# Shaping a minibinder against a Rieske domain protein

The target is a Rieske domain-containing protein from Sphingobacteriaceae, of which the sequence here may be a single domain. The site of interest spans several strands and their neighboring loops, and the binder is an 89-residue minibinder. All structures are modeled, so every effect on binding is a prediction and not a measurement.

Target sequence: MKKTAVLAIGIFLLVSCAKEDSGVPDVYVNYRFLDVEYESKRDENGLFMVSGQGVAGLMIYRISSGNYVAFDRCSTVNPGQKCAVKAEEGSAFTVIDPCSGAKFSVIDGAPAKAPAKKALKKYNVSPAVGGGYTVIN

Starting binder: QKKKEEEKMIRLMKIYPLLQIRLKGEKSKEPPKEEIEWFMKEINKLAKKEGVKEPKMPKTKKEIEKFIKEIEKLLKKYKELNEIFKNFW

The binder's helix 1 lies across target Ile63, Phe93 and Ile107, and the loop after it reaches target Ala114. Helix 3 runs from target Phe93 past Tyr61 and Arg62 to Ser65. Each trial mutates the binder and is compared with the reference, the best design so far.

## The loop and its neighboring contacts

Trial 1 changes lysine 27 to glutamate and lysine 29 to proline, both in the loop. Predicted binding is stronger, and this design becomes the reference. Glu27 keeps the backbone hydrogen bond and packing with target Ala114, Pro29 grazes target Pro111 and Ala112, and binder Ser28 gains a hydrogen bond to the Ala112 backbone. Hydrogen bonds to target Ser91 and Asn45 are lost. A stiffer, less positive loop may suit this lysine-rich stretch of target, though neither mutation is isolated.

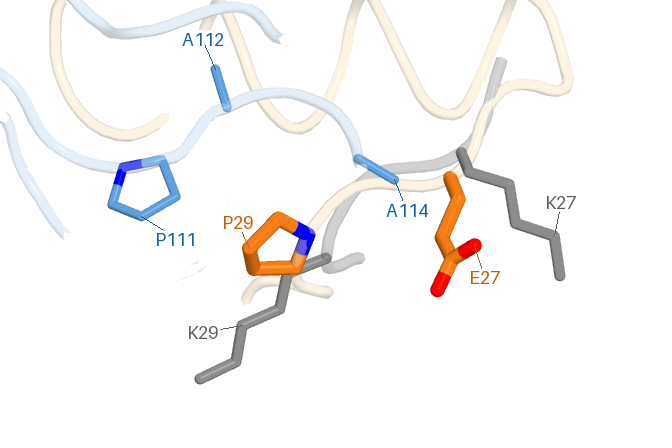
Lysine 27 to glutamate and lysine 29 to proline beside target Pro111, Ala112 and Ala114, with old side chains gray, new ones orange and target residues blue. These views use one predicted model apiece and draw its polar contacts as dashes; the text counts only contacts that most of the models share.

Trial 2 changes glutamates 6 and 26 to glutamine, glutamate 72 to methionine and lysine 86 to histidine. The calculation disfavors the set. Gln6 still bonds to target Ser64 but loses Asn67 and Ile63, and His86 gives up a hydrogen bond to the target Ser65 backbone. These losses may outweigh the packing Met72 adds against target Ser91.

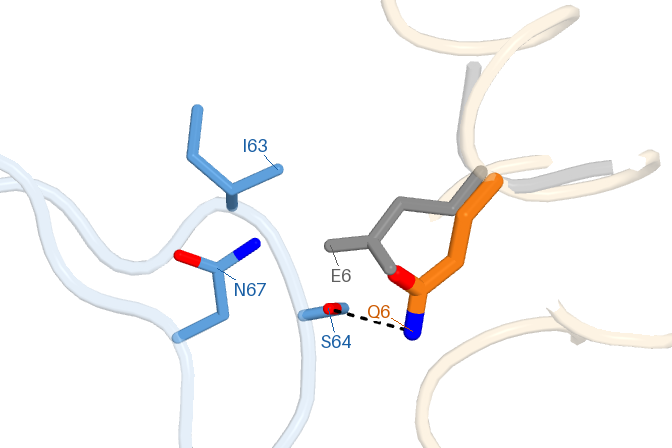
Glutamate 6 to glutamine, with target Ile63, Ser64 and Asn67.

Trial 3, lysine 14 to glutamate with glutamate 27 to aspartate, gives weaker predicted binding. Asp27 preserves the contacts with target Ala114. In helix 1, however, a lysine that rested against target Asp108 becomes a nearby negative charge, making repulsion a plausible cause.

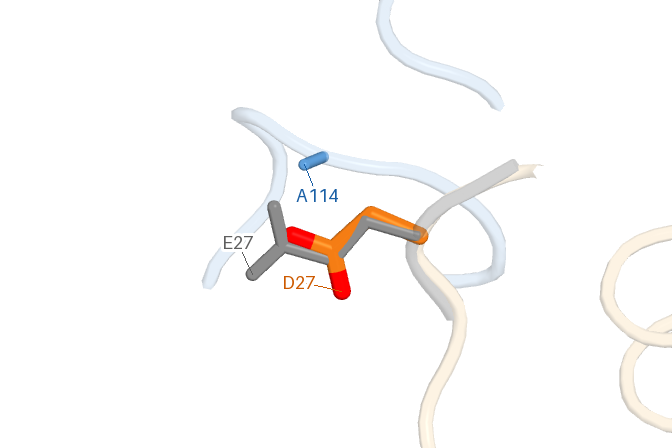
Glutamate 27 to aspartate, with target Ala114.

## Along helix 1

In trial 4, tyrosine 16 becomes tryptophan and asparagine 87 becomes lysine. Predicted binding is essentially unchanged, and the reference stays. Trp16 lies against target Phe93 as tyrosine did, suggesting that either aromatic ring serves. Lys87 drops the hydrogen bond to target Ser65, while binder Gln20 regains one to target Ser91.

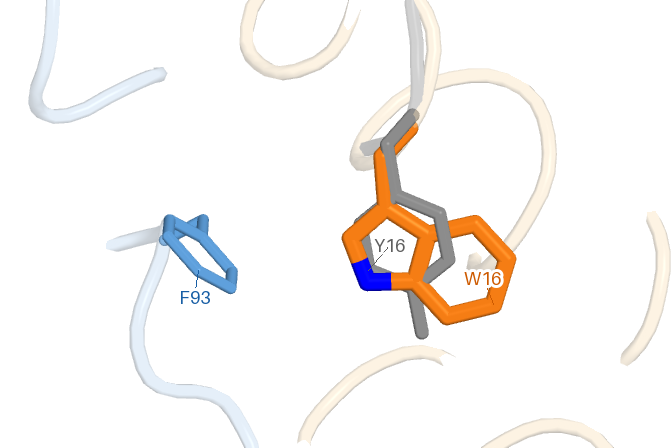
Tyrosine 16 to tryptophan, with target Phe93.

Trial 5 combines isoleucine 21 to valine, glutamate 27 to arginine, lysine 76 to glutamine and lysine 86 to proline. The model finds this design far less likely to bind. It cannot place the binder reliably, so contacts offer no explanation. Proline could disturb helix 3 where Lys86 met target Ser65, and arginine returns positive charge to the loop.

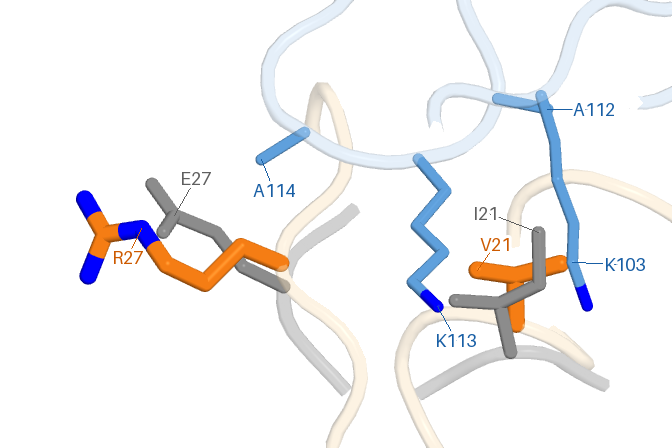
Glutamate 27 to arginine and isoleucine 21 to valine, with target Lys103, Ala112, Lys113 and Ala114.

Trial 6 changes glutamine 20 to glutamate and isoleucine 21 to valine. The pair is expected neither to help nor to hurt, and is not kept. Glu20 gains a hydrogen bond to target Ser91, while some contacts with target Ala112 and Ser65 disappear elsewhere. Val21 retains isoleucine's packing on target Ala112 and Lys113, so valine alone probably does not explain trial 5.

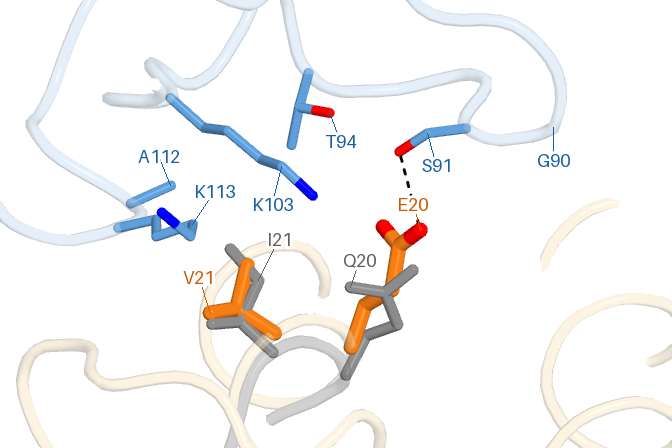
Isoleucine 21 to valine and glutamine 20 to glutamate, with target Ser91, Ala112 and Lys113 among the residues drawn.

With glutamate 6 to lysine and glutamate 27 to proline, trial 7 has much weaker predicted binding. Pro27 maintains the contacts with target Ala114. Lys6 merely rests against target Ser64, losing the hydrogen bonds to Ser64 and Asn67 and the packing on Ile63. As in trial 2, an acid seems better suited to accept bonds from this polar pair.

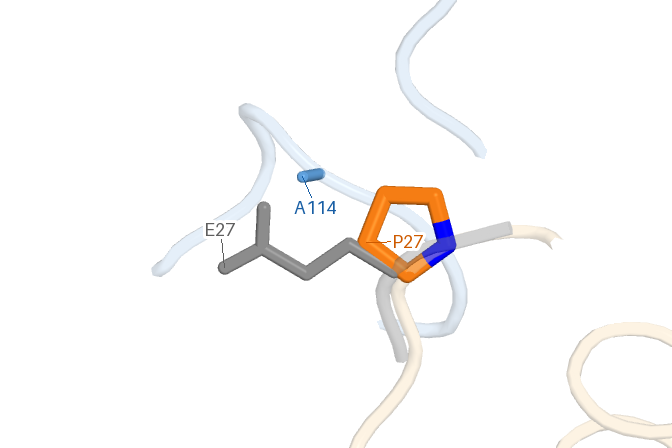
Glutamate 27 to proline, with target Ala114.

## Helix 3 and the target's strands

Trial 8 changes isoleucine 15 to phenylalanine, phenylalanine 39 to leucine, asparagine 44 to alanine and glutamate 83 to lysine. It is strongly disfavored by the calculation. Of these positions, only 83 touched the target, and lysine removes its salt bridge to target Arg62. The binder shifts, and helix 3 loses packing on target Tyr61 and Phe93. Charge reversal is the likeliest cause, although the other mutations could affect the fold.

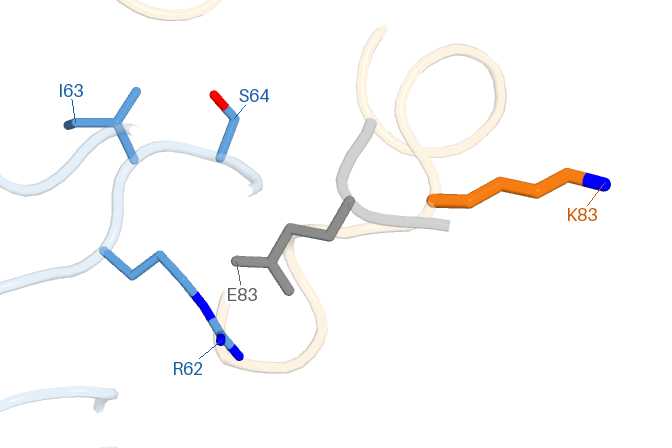
Glutamate 83 to lysine, with target Arg62, Ile63 and Ser64.

Tyrosine 16 to valine and lysine 79 to proline, in trial 9, are together expected to hurt greatly. Val16 no longer reaches target Phe93. Pro79 loses both the packing on target Tyr61 and the hydrogen bond to the Arg62 backbone, and may also distort helix 3. The binder settles in a different position.

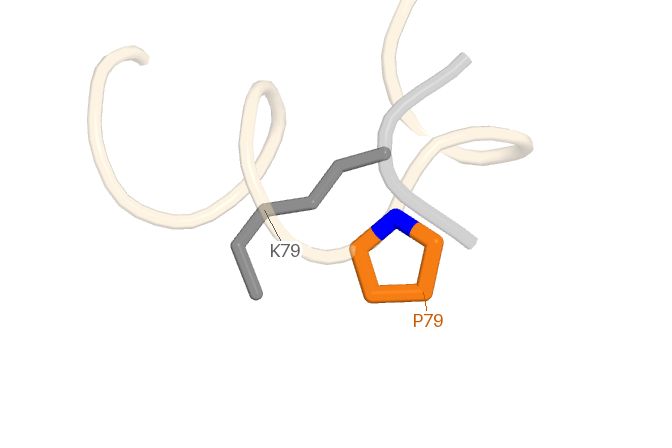
Lysine 79 to proline, with the old binder laid onto the new pose and no target residue close enough to draw.

Trial 10 changes methionine 13 to leucine and glutamate 27 to tyrosine, and predicted binding weakens. Leu13 keeps target Phe93 and Ile107 but loses Tyr61, while Tyr27 keeps target Ala114. Elsewhere, binder Ser28, Glu72 and Asn87 lose contacts. The cost cannot be assigned to either mutation.

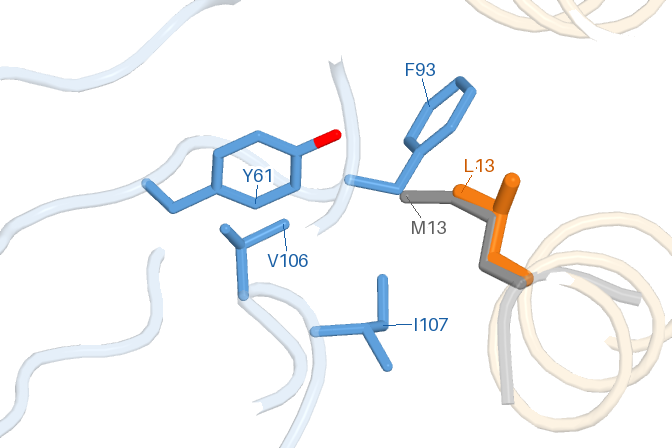
Methionine 13 to leucine, with target Tyr61, Phe93, Val106 and Ile107.

Trial 11 brings glutamate 26 to isoleucine, glutamate 27 to arginine, lysine 79 to glutamate and glutamate 83 to arginine. By the model, binding is far less likely. No dependable arrangement emerges, leaving only the old contacts as a guide: Arg83 would put a like charge by target Arg62, and Glu79 could not donate lysine's hydrogen bond to that residue's backbone.

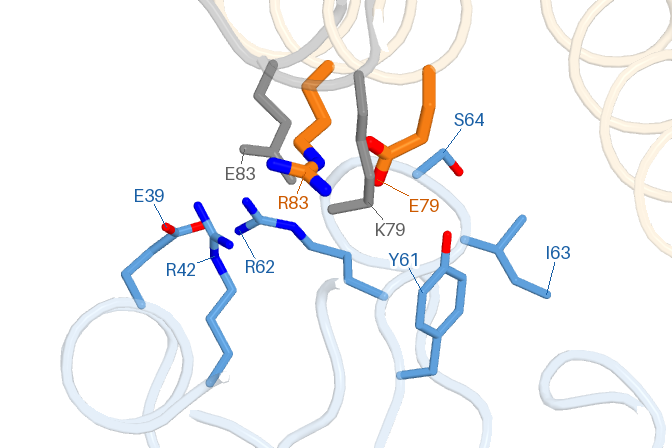
Glutamate 83 to arginine and lysine 79 to glutamate, with target Tyr61, Arg62, Ile63 and Ser64 among the residues drawn.

## Around the target's Phe93

Trial 12 changes tyrosine 16 to leucine and leucine 75 to phenylalanine. The calculation heavily disfavors the pair. Both original residues lay against target Phe93, and neither replacement does. The binder moves, and helix 1 loses contacts with target Tyr61, Ile63 and Ile107. Exchanging the ring and the aliphatic chain apparently spoils the fit.

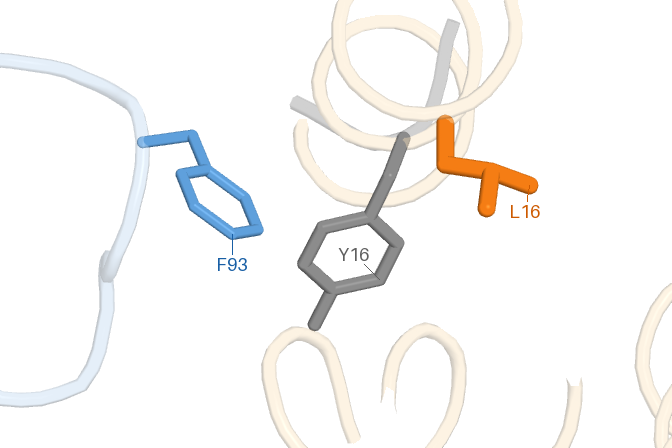
Tyrosine 16 to leucine, with target Phe93.

In trial 13, methionine 9 becomes phenylalanine, methionine 13 asparagine, isoleucine 21 tryptophan and lysine 86 histidine. Predicted binding is weaker. Phe9 trades target Ile63 for Ile107, and Trp21 leaves target Ala112 and Lys113 for Thr94 and Lys103. His86 only brushes target Ser65. Asn13 loses target Tyr61 and sets a polar group against Phe93 and Ile107, probably a poor match.

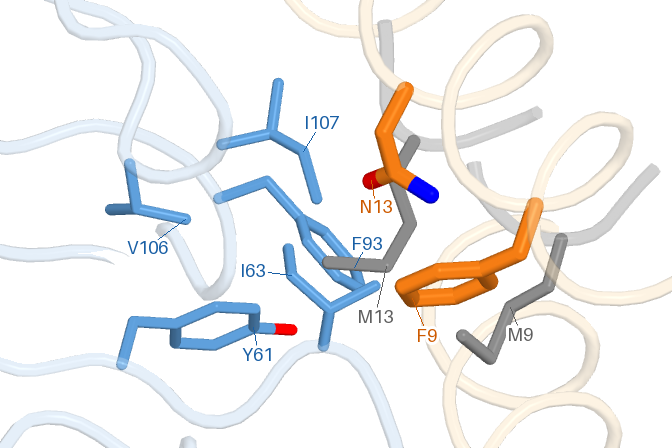
Methionine 13 to asparagine and methionine 9 to phenylalanine, with target Tyr61, Ile63, Phe93, Val106 and Ile107.

Trial 14 pairs glutamate 72 to alanine with leucine 75 to phenylalanine, and is expected to hurt severely. Ala72 loses target Phe93. Phe75 does touch it, but the binder shifts, and its Lys79 and Glu83 let go of target Tyr61 and Arg62. Both designs carrying Phe75 are displaced, suggesting that the ring is too bulky here.

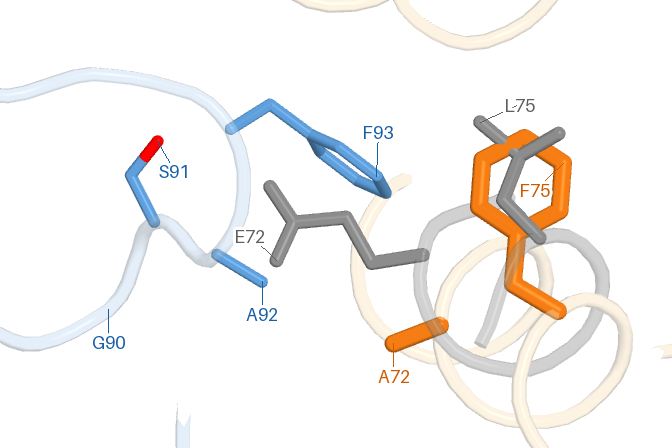
Glutamate 72 to alanine and leucine 75 to phenylalanine, with target Gly90, Ser91, Ala92 and Phe93.

Trial 15 changes glutamate 27 to aspartate, lysine 76 to serine, lysine 79 to arginine and glutamate 83 to lysine. The design is less likely to bind, by the model. Asp27 holds target Ala114 and Ser76 sheds only faint contacts, but the binder moves. Arg79 leaves target Tyr61 and Arg62 to graze Ala92, and Lys83 again forfeits the salt bridge. Positive charge alone appears insufficient at position 79.

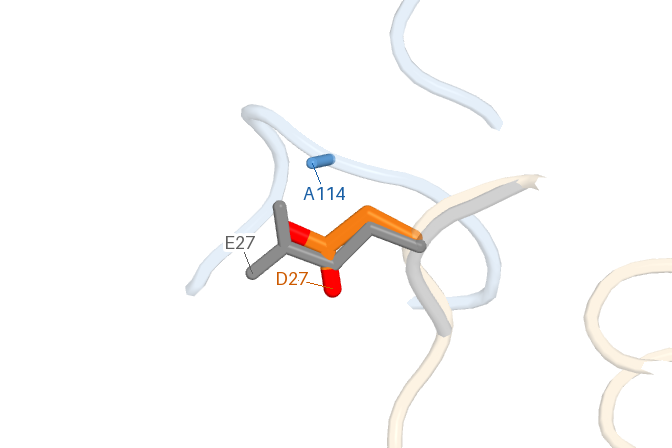
Glutamate 27 to aspartate, with target Ala114.

Trial 16 changes methionine 13 to isoleucine, isoleucine 21 to valine, proline 55 to leucine and asparagine 82 to valine. The calculation favors it, and it becomes the reference. Ile13 keeps target Phe93 and Ile107 but loses Tyr61, as leucine did, so that loss alone is unlikely to explain trial 10. Val21 preserves its packing, while Leu55 and Val82 make no lasting target contact. Binder Pro17 gains target Phe93 and binder Gln20 bonds to target Ser91, though Glu6 and Ser28 each lose a contact. Improved packing around Phe93 may contribute, but no mutation is isolated.

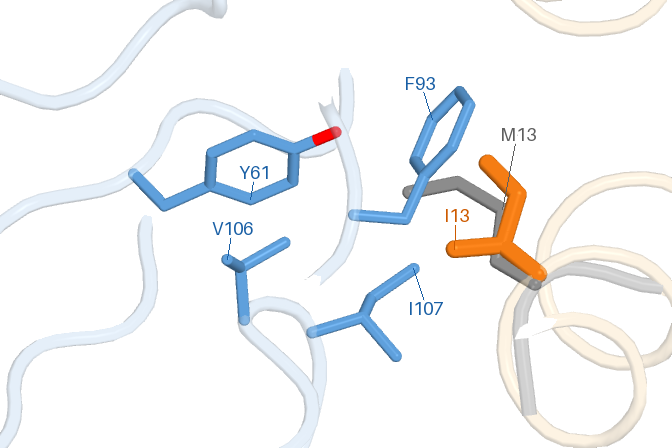
Methionine 13 to isoleucine, with target Tyr61, Phe93, Val106 and Ile107.

## The interface as a whole

The best design carries the mutations of trials 1 and 16. Its predicted binding is much stronger than that of the start, and its interface is modeled with confidence.

Final binder: QKKKEEEKMIRLIKIYPLLQVRLKGEESPEPPKEEIEWFMKEINKLAKKEGVKELKMPKTKKEIEKFIKEIEKLLKKYKELVEIFKNFW

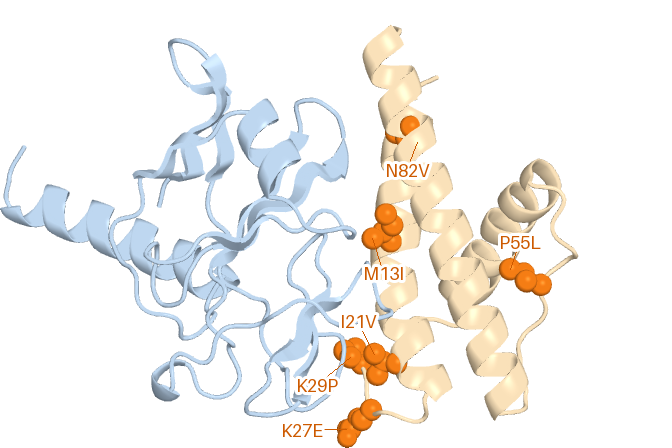
The final complex, with the target pale blue, the binder pale orange and side chains that differ from the start as orange spheres.

Since mutations always came in groups, preferences at single positions are inferences. The predictions favor a nonpolar center over target Ile63, Phe93 and Ile107, formed by binder Met9, Ile10, Ile13, Pro17 and Leu75 with an aromatic ring at 16. Valine or isoleucine at binder position 21 covers target Ala112 and Lys113, and the loop, with Glu27 and Pro29, pairs with the backbone of target Ala114.

Around this center, they favor binder Glu6 for target Ser64 and Asn67, Lys14 beside target Asp108, and Lys86 at target Ser65. Binder Lys79 and Glu83 engage the backbone and side chain of target Arg62, respectively. They disfavor designs with reversed charges at binder positions 6, 14, 79 or 83, a nonaromatic residue at 16, phenylalanine at 75, or proline at 79 or 86 in helix 3.